The target is a YbjN domain-containing protein from Desulfovibrionaceae. Its binding site spans part of a helix, several strand residues and the neighbouring loops, and the binder is a nanobody.

Target sequence: MTIEQIFQLLQAEGYLPRLDDDGDIVFKAQGRHVFASAQEDDPDFMRFFLDLYIDAGETSKAALLQAANHAQRKLKCVKSMLLRSDEDGFLIRLSVELFTDMATLSRCATRCIDILCTATHSVQKSITNDEQD

Starting nanobody: QVQLVESGGGSVQPGGSLRLSCVVSGYTGDDFMFGWFRQVPGKGLEWVSGIDGNTGSTYYADSVKGRFTISQDNAKNTVYLQMNSLKPEDTAMYYCAADDFDDTDYEGPNYWGKGTQVTVSS

This is the structural model for those sequences.
Amino acid sequence: MTIEQIFQLLQAEGYLPRLDDDGDIVFKAQGRHVFASAQEDDPDFMRFFLDLYIDAGETSKAALLQAANHAQRKLKCVKSMLLRSDEDGFLIRLSVELFTDMATLSRCATRCIDILCTATHSVQKSITNDEQD
Amino acid sequence: QVQLVESGGGSVQPGGSLRLSCVVSGYTGDDFMFGWFRQVPGKGLEWVSGIDGNTGSTYYADSVKGRFTISQDNAKNTVYLQMNSLKPEDTAMYYCAADDFDDTDYEGPNYWGKGTQVTVSS
Repeated sequence: MTIEQIFQLLQAEGYLPRLDDDGDIVFKAQGRHVFASAQEDDPDFMRFFLDLYIDAGETSKAALLQAANHAQRKLKCVKSMLLRSDEDGFLIRLSVELFTDMATLSRCATRCIDILCTATHSVQKSITNDEQD
Repeated sequence: QVQLVESGGGSVQPGGSLRLSCVVSGYTGDDFMFGWFRQVPGKGLEWVSGIDGNTGSTYYADSVKGRFTISQDNAKNTVYLQMNSLKPEDTAMYYCAADDFDDTDYEGPNYWGKGTQVTVSS
């Protein structure tokens, strides 16, 4: 799959994608900006992802990583990465990564986006209060 | 209060050209994408082309690549669609649309024009 094929698939699904400065797809879904990328040397691979910045006053590193682990255990294909951790806060990337083709992606893209947004909500909810699921 | 007014539609023979204009007023945001959609009576809307109002990056549906060119003139607050090599299947009502990318409550365009008719007939 190429970035152009994924772009056209998202348009056919009713999204309004654009390309960012890095050449990744960005679009609006479920109250968020969601990104999509392909890998030039692996045409079977693609991902949907987004980044969360969380202020250090809102959570601890341990609580954030526990919330991210919970989301990954609960939902298919979710990957989380803590990209930055410092005194001011945390940058965490959530992604749905898959090996797929255009036919399969056409059938499941909306579900993948739903999974990513659900994972994101789960993490944000877990860190804004003491509730554990 | 974003308002979009299309013009430039009309009748043309196959292989002909038309240029659609969309005058945009009330635009106050920094991150708008503008686009053209079309609709044949009794069918759904089809996205045709888009332009990032900030970067100038352009996007096209496969069915119009190489034949249509979207552009903007910021001094006139106008978005254009140059349509060349027109085919009978391009016959539709054409709508200009504006999408406020920062308003994530909407997955699609926030604002729409009333449309302009394009007819390609032999």

Numbering runs sequentially along each chain and follows no antibody scheme. The site combines hydrophobic side chains, including target F7, L16 and V26, with the positive charges of target R18 and K28. At the start, the binder's CDR1 and CDR2 meet target R18, while CDR3 lies around target K28.

All structures and changes in binding here come from computation rather than experiment. Each round edits the parent sequence, meaning the best design so far.

## Round 1: T104S

Problem: Is T104S, in CDR3, predicted to strengthen the binder's hold on the target?

Solution: No, predicted binding gets weaker. Binder T104 rests against target K28, G31, R32 and H33 and hydrogen-bonds to the G31 backbone. Serine keeps the hydroxyl but yields no reliable pose, suggesting that threonine's methyl group helps seat this loop. The parent sequence stays.

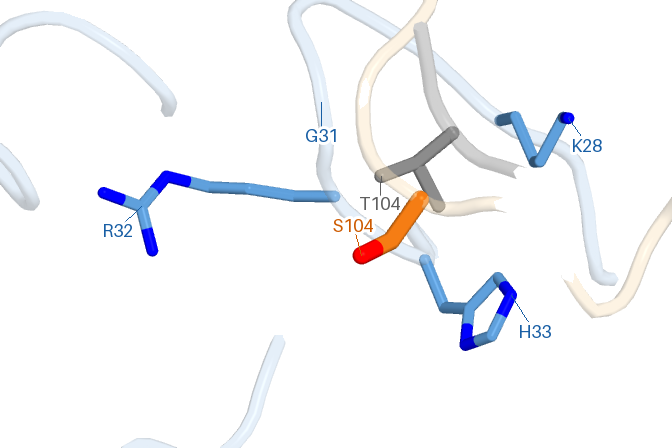
T104S beside target K28, G31, R32 and H33, with the old side chain gray, the new one orange and target residues blue. The close-ups each come from a single predicted structure, whose polar contacts are dashed; the description keeps to bonds found in a majority of the models.

## Round 2: G108F

Problem: Does G108F, in CDR3, cost us any predicted binding?

Solution: Yes, some modelled binding is lost. Binder G108 only grazes target L16 and K28, and the phenylalanine variant cannot be placed with confidence. There may be too little room for a rigid aromatic ring, and glycine stays.

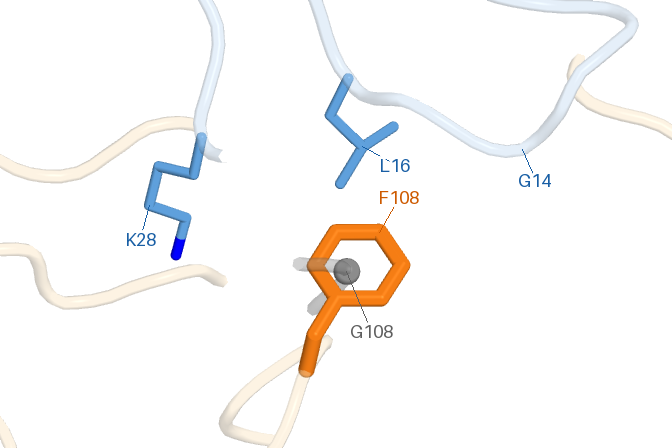
G108F laid onto the earlier design's pose, with target G14, L16 and K28.

## Round 3: D100L

Problem: Is the CDR3 variant D100L predicted to bind more strongly?

Solution: Yes, it is predicted to bind far more strongly, and it becomes the parent sequence. The backbone of binder D100 hydrogen-bonds to target K28, whereas L100 makes no consistent contact. The pose shifts, adding packing of binder M33, F37 and D99 against target L16, G14 and K28, respectively. Binder D52 loses its salt bridge to target R18, and binder D62 and F101 lose contact with target Q8 and F27. The benefit seems indirect: removing one charge from a very acidic loop may let it settle differently.

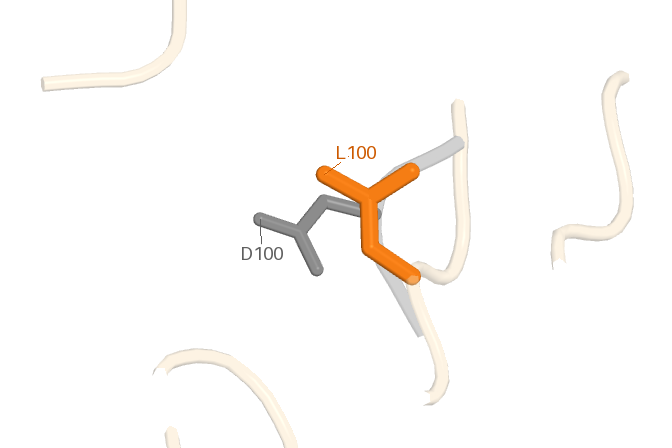
D100L, with no target residue close enough to be drawn.

## Round 4: N110R

Problem: Is N110R, in CDR3, expected to compromise recognition of the target?

Solution: No, predicted recognition improves, and the edit is carried forward. Binder N110 lies against target L16 and K28. Arginine keeps the L16 contact and hydrogen-bonds to the target G14 backbone, probably thanks to its longer reach. Binder L100 gains a backbone hydrogen bond to target K28 and binder F101 regains target F27, while binder D99 lets go of target H33.

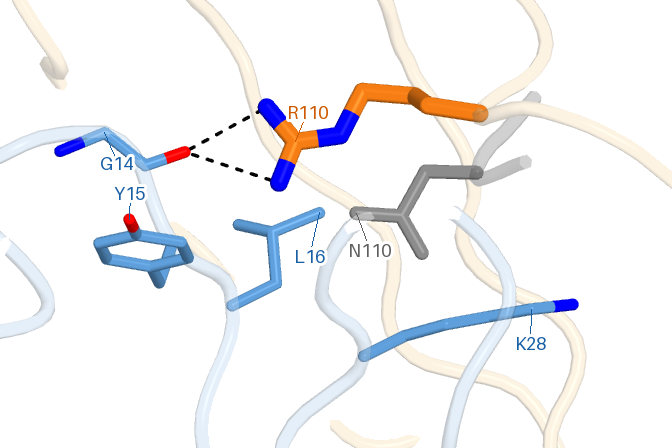
N110R with target G14, Y15, L16 and K28.

## Round 5: D52E

Problem: Does D52E, in CDR2, strengthen the modelled hold on the target?

Solution: No, predicted binding gets much weaker, so aspartate stays. In the parent sequence, binder D52 again forms a salt bridge with target R18. Glutamate keeps it and adds packing, but the pose shifts. Binder Y59 moves from target Q11 to R18 and L19, and binder M33 and F37 lose target L16 and G14. The extra methylene may preserve the charge pair at the expense of the surrounding fit.

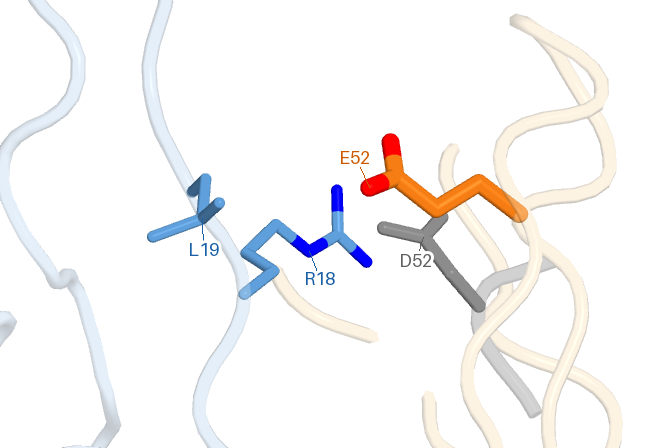
D52E with target R18 and L19.

## Round 6: Y106E

Problem: Does Y106E, in CDR3, cost anything in computed binding?

Solution: No cost; predicted binding holds about level. Binder Y106 leans on target R32, while glutamate finds no lasting partner, so that ring contact appears dispensable. With no clear gain, the parent sequence stays.

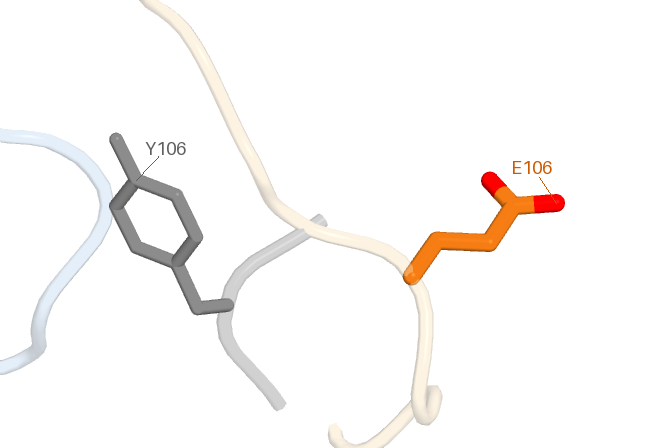
Y106E with the old binder laid onto the new pose and no target residue near enough to draw.

## Round 7: R110S

Problem: Is the CDR3 variant R110S predicted to bind more strongly?

Solution: No, it is expected to bind far more weakly and is dropped. Serine loses arginine's hydrogen bond to target G14 and its packing against L16, merely brushing target K28. Binder Y59 also leaves target Q11, although binder D99 gains a hydrogen bond to the target K28 backbone. Serine is probably too short to reach the loop that arginine holds.

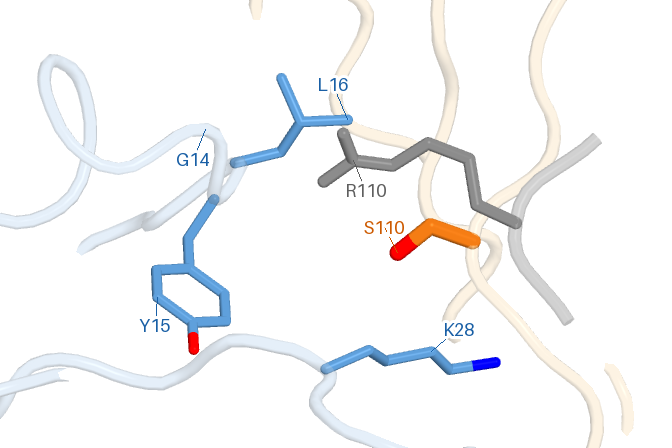
R110S with target G14, Y15, L16 and K28.

## Round 8: G35N

Problem: Does G35N, in CDR1, compromise predicted recognition?

Solution: Yes, modelled recognition is badly compromised, and glycine stays. Binder G35 makes only glancing contact with target L16, and asparagine gives no dependable pose. So slight a contact does not explain the loss, though an added side chain might crowd the interface or the nanobody itself.

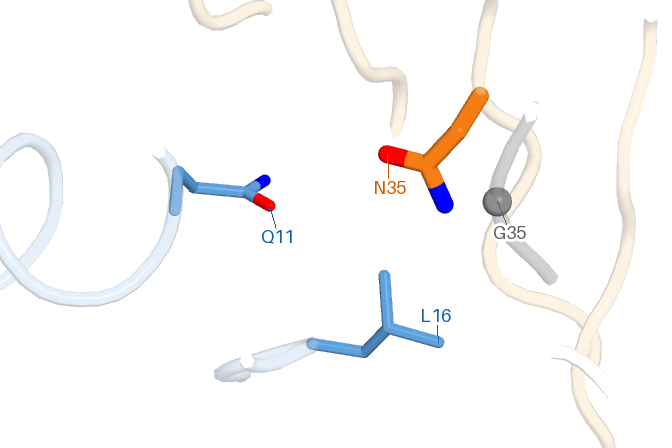
G35N with target Q11 and L16.

## Round 9: D99Y

Problem: Is D99Y, in CDR3, expected to tighten the binder's hold?

Solution: No, predicted binding gets much weaker, and the edit is discarded. Binder D99 sits against target L16 and K28, while tyrosine leaves the binding arrangement uncertain. A small acid beside a lysine plausibly suits this spot better than a large neutral ring.

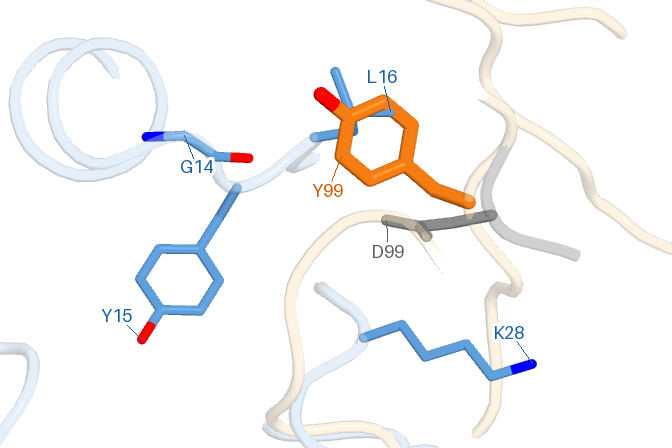
D99Y laid onto the earlier design's pose, with target G14, Y15, L16 and K28.

## Round 10: M33E

Problem: Does M33E, in CDR1, cost us any predicted binding?

Solution: Yes, the computed loss is large, so the parent sequence stays. Binder M33 contacts target L16 and R18, and glutamate produces no trustworthy pose. Although an acid could pair with arginine, burying its charge beside leucine is probably too costly.

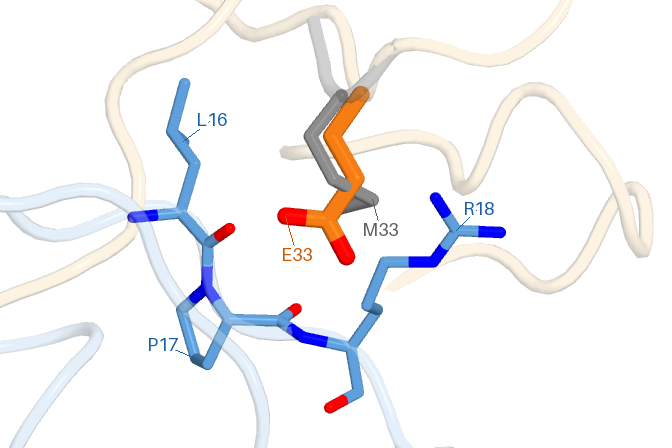
M33E laid onto the earlier design's pose, with target L16, P17 and R18.

## Round 11: R110Q

Problem: Is the CDR3 variant R110Q predicted to bind more strongly?

Solution: No, it binds far more weakly in the prediction, and arginine stays. Glutamine keeps the hydrogen bond to the target G14 backbone but loses the packing against L16. Binder Y59 and F101 also lose target Q11 and V26. The hydrogen bond alone seems insufficient, so arginine's length, charge or both may matter.

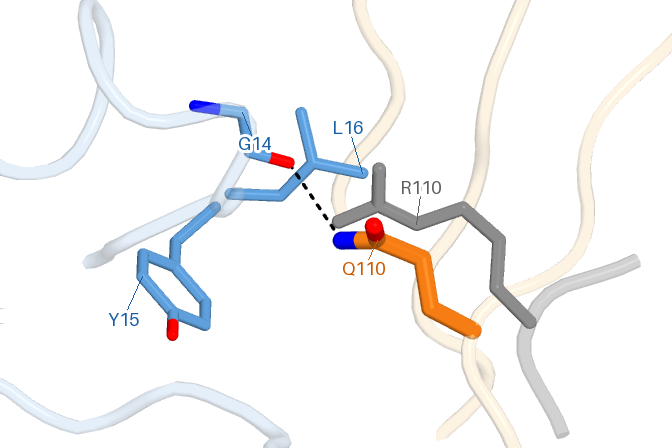
R110Q with target G14, Y15 and L16.

## Round 12: D52N

Problem: Does D52N, in CDR2, compromise modelled recognition?

Solution: Yes, predicted recognition suffers greatly, and the edit is dropped. Neutral asparagine reduces the salt bridge with target R18 to a faint touch. The pose shifts, and despite some new contacts, binder M33, F37 and Y59 lose the same packing as with D52E. Together, the two edits suggest that this position needs both negative charge and a short side chain.

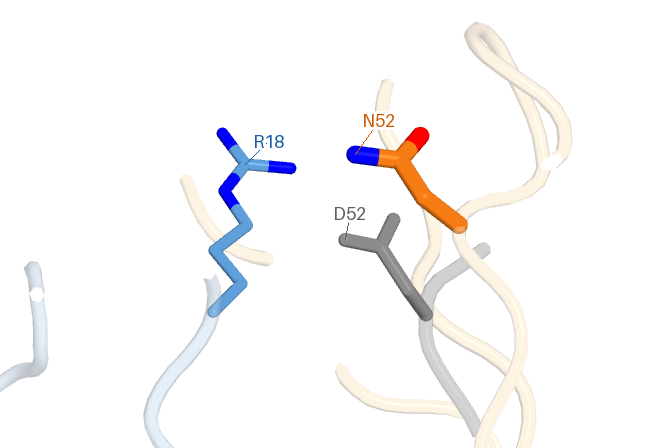
D52N with target R18.

## Round 13: M33V

Problem: Is M33V, in CDR1, predicted to strengthen the hold on the target?

Solution: Yes, it strengthens predicted binding and joins the parent sequence. Valine touches target L16 and R18 as methionine does, and binder D105 gains a backbone hydrogen bond to target K28. Valine's unchanged partners explain little, but a compact, branched hydrophobic side chain may give up less flexibility on binding.

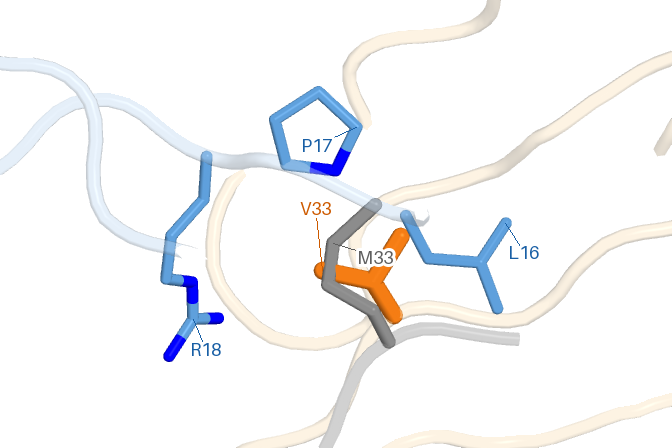
M33V with target L16, P17 and R18.

## Round 14: N54R

Problem: Does N54R, in CDR2, cost anything in modelled binding?

Solution: Yes, much of the predicted binding is lost, and asparagine stays. Binder N54 just skims target R18, and the arginine variant has no convincing placement. Repulsion between two large positive side chains is a plausible cause.

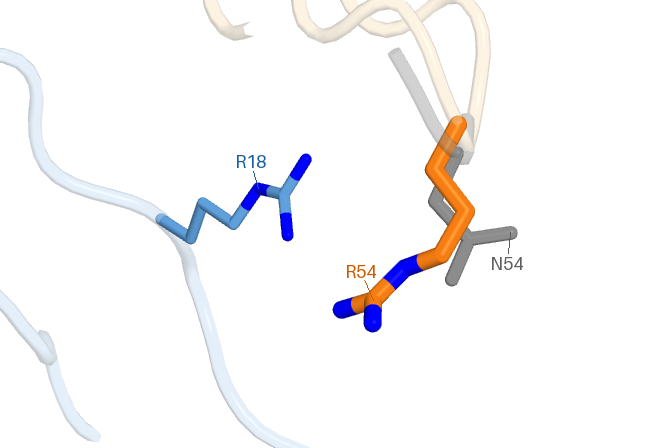
N54R with target R18.

## Round 15: Y59A

Problem: Is the CDR2 variant Y59A predicted to bind more strongly?

Solution: No, its computed binding is far weaker, so tyrosine stays. Binder Y59 covers F7 and Q11 on the target helix. In a shifted pose, alanine instead meets target G14 and L16, which binder F37 no longer touches, and binder W47 moves from target Q11 to G14. The aromatic ring probably keeps the binder aligned with the helix.

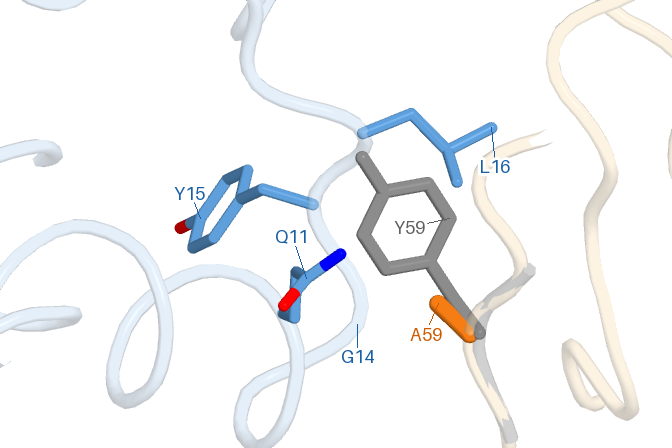
Y59A with the old binder laid onto the new pose, beside target Q11, G14, Y15 and L16.

## Round 16: F101L

Problem: Is F101L, in CDR3, expected to compromise recognition?

Solution: Yes, predicted recognition is severely compromised, and phenylalanine stays. Binder F101 nestles among target R18, V26, F27, K28 and H33, while leucine yields no reliable complex. Hydrophobicity alone seems inadequate on this strand surface, which may need a broad, flat ring.

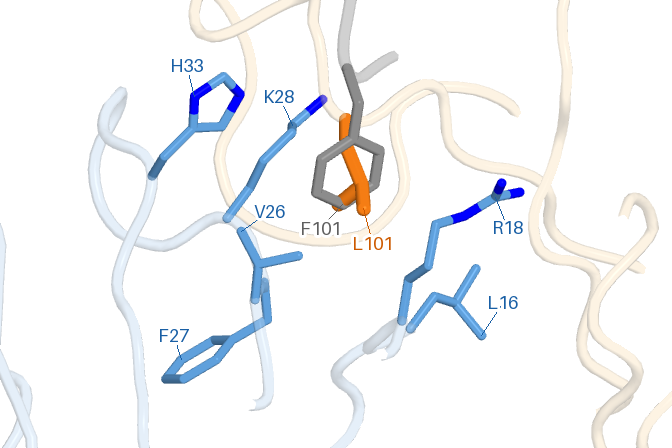
F101L with target L16, R18, V26, F27, K28 and H33.

## Round 17: G108Q

Problem: Does G108Q, in CDR3, strengthen the predicted hold on the target?

Solution: No, modelled binding stays roughly where it was, and the parent sequence is kept. Binder G108 now makes a backbone hydrogen bond to target K28. Glutamine only brushes target K28 and G31, and binder D105 also loses its bond to K28. These losses do not explain the level result, but a flexible polar side chain seems easier to accommodate here than phenylalanine.

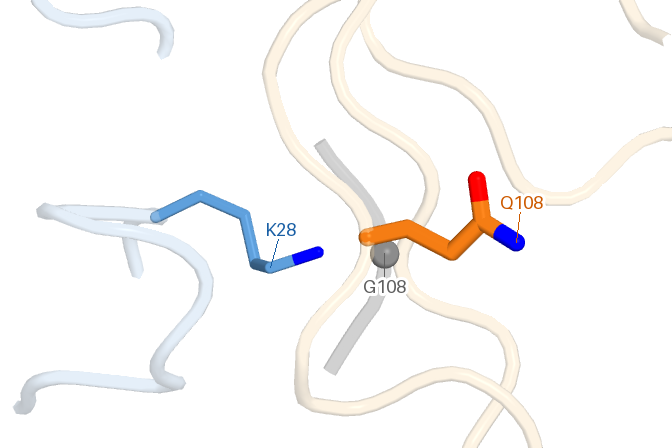
G108Q with target K28.

## What the target wants

The best design is D100L/N110R/M33V, predicted to bind far better than the starting nanobody.

Final sequence: QVQLVESGGGSVQPGGSLRLSCVVSGYTGDDFVFGWFRQVPGKGLEWVSGIDGNTGSTYYADSVKGRFTISQDNAKNTVYLQMNSLKPEDTAMYYCAADLFDDTDYEGPRYWGKGTQVTVSS

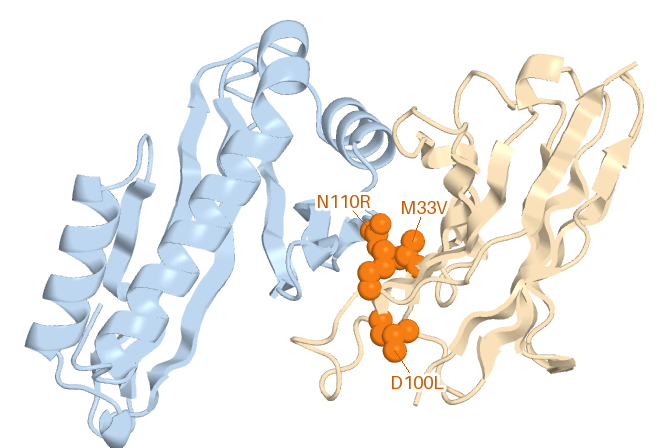
The final complex, with the target pale blue, the binder pale orange and the D100L/N110R/M33V side chains as orange spheres.

The predictions favor aromatic anchors at binder F101, on the target's strands, and binder Y59, on its helix, supported by framework F37 and W47. Around target R18, they favor a short acid at binder position 52 and a compact hydrophobic residue at 33, with binder D31 supplying another salt bridge.

Arginine suits binder position 110, where it reaches both the target G14 backbone and L16. Target K28 is held by binder D99 and the CDR3 backbone, and leucine is preferred to aspartate at binder position 100, probably for indirect reasons.

On the binder, the predictions disfavor aromatic bulk at 99 or 108, asparagine in place of G35, an acid at 33 and arginine at 54. They also warn against seemingly conservative edits, since T104S, D52E, D52N and F101L all weaken modelled binding.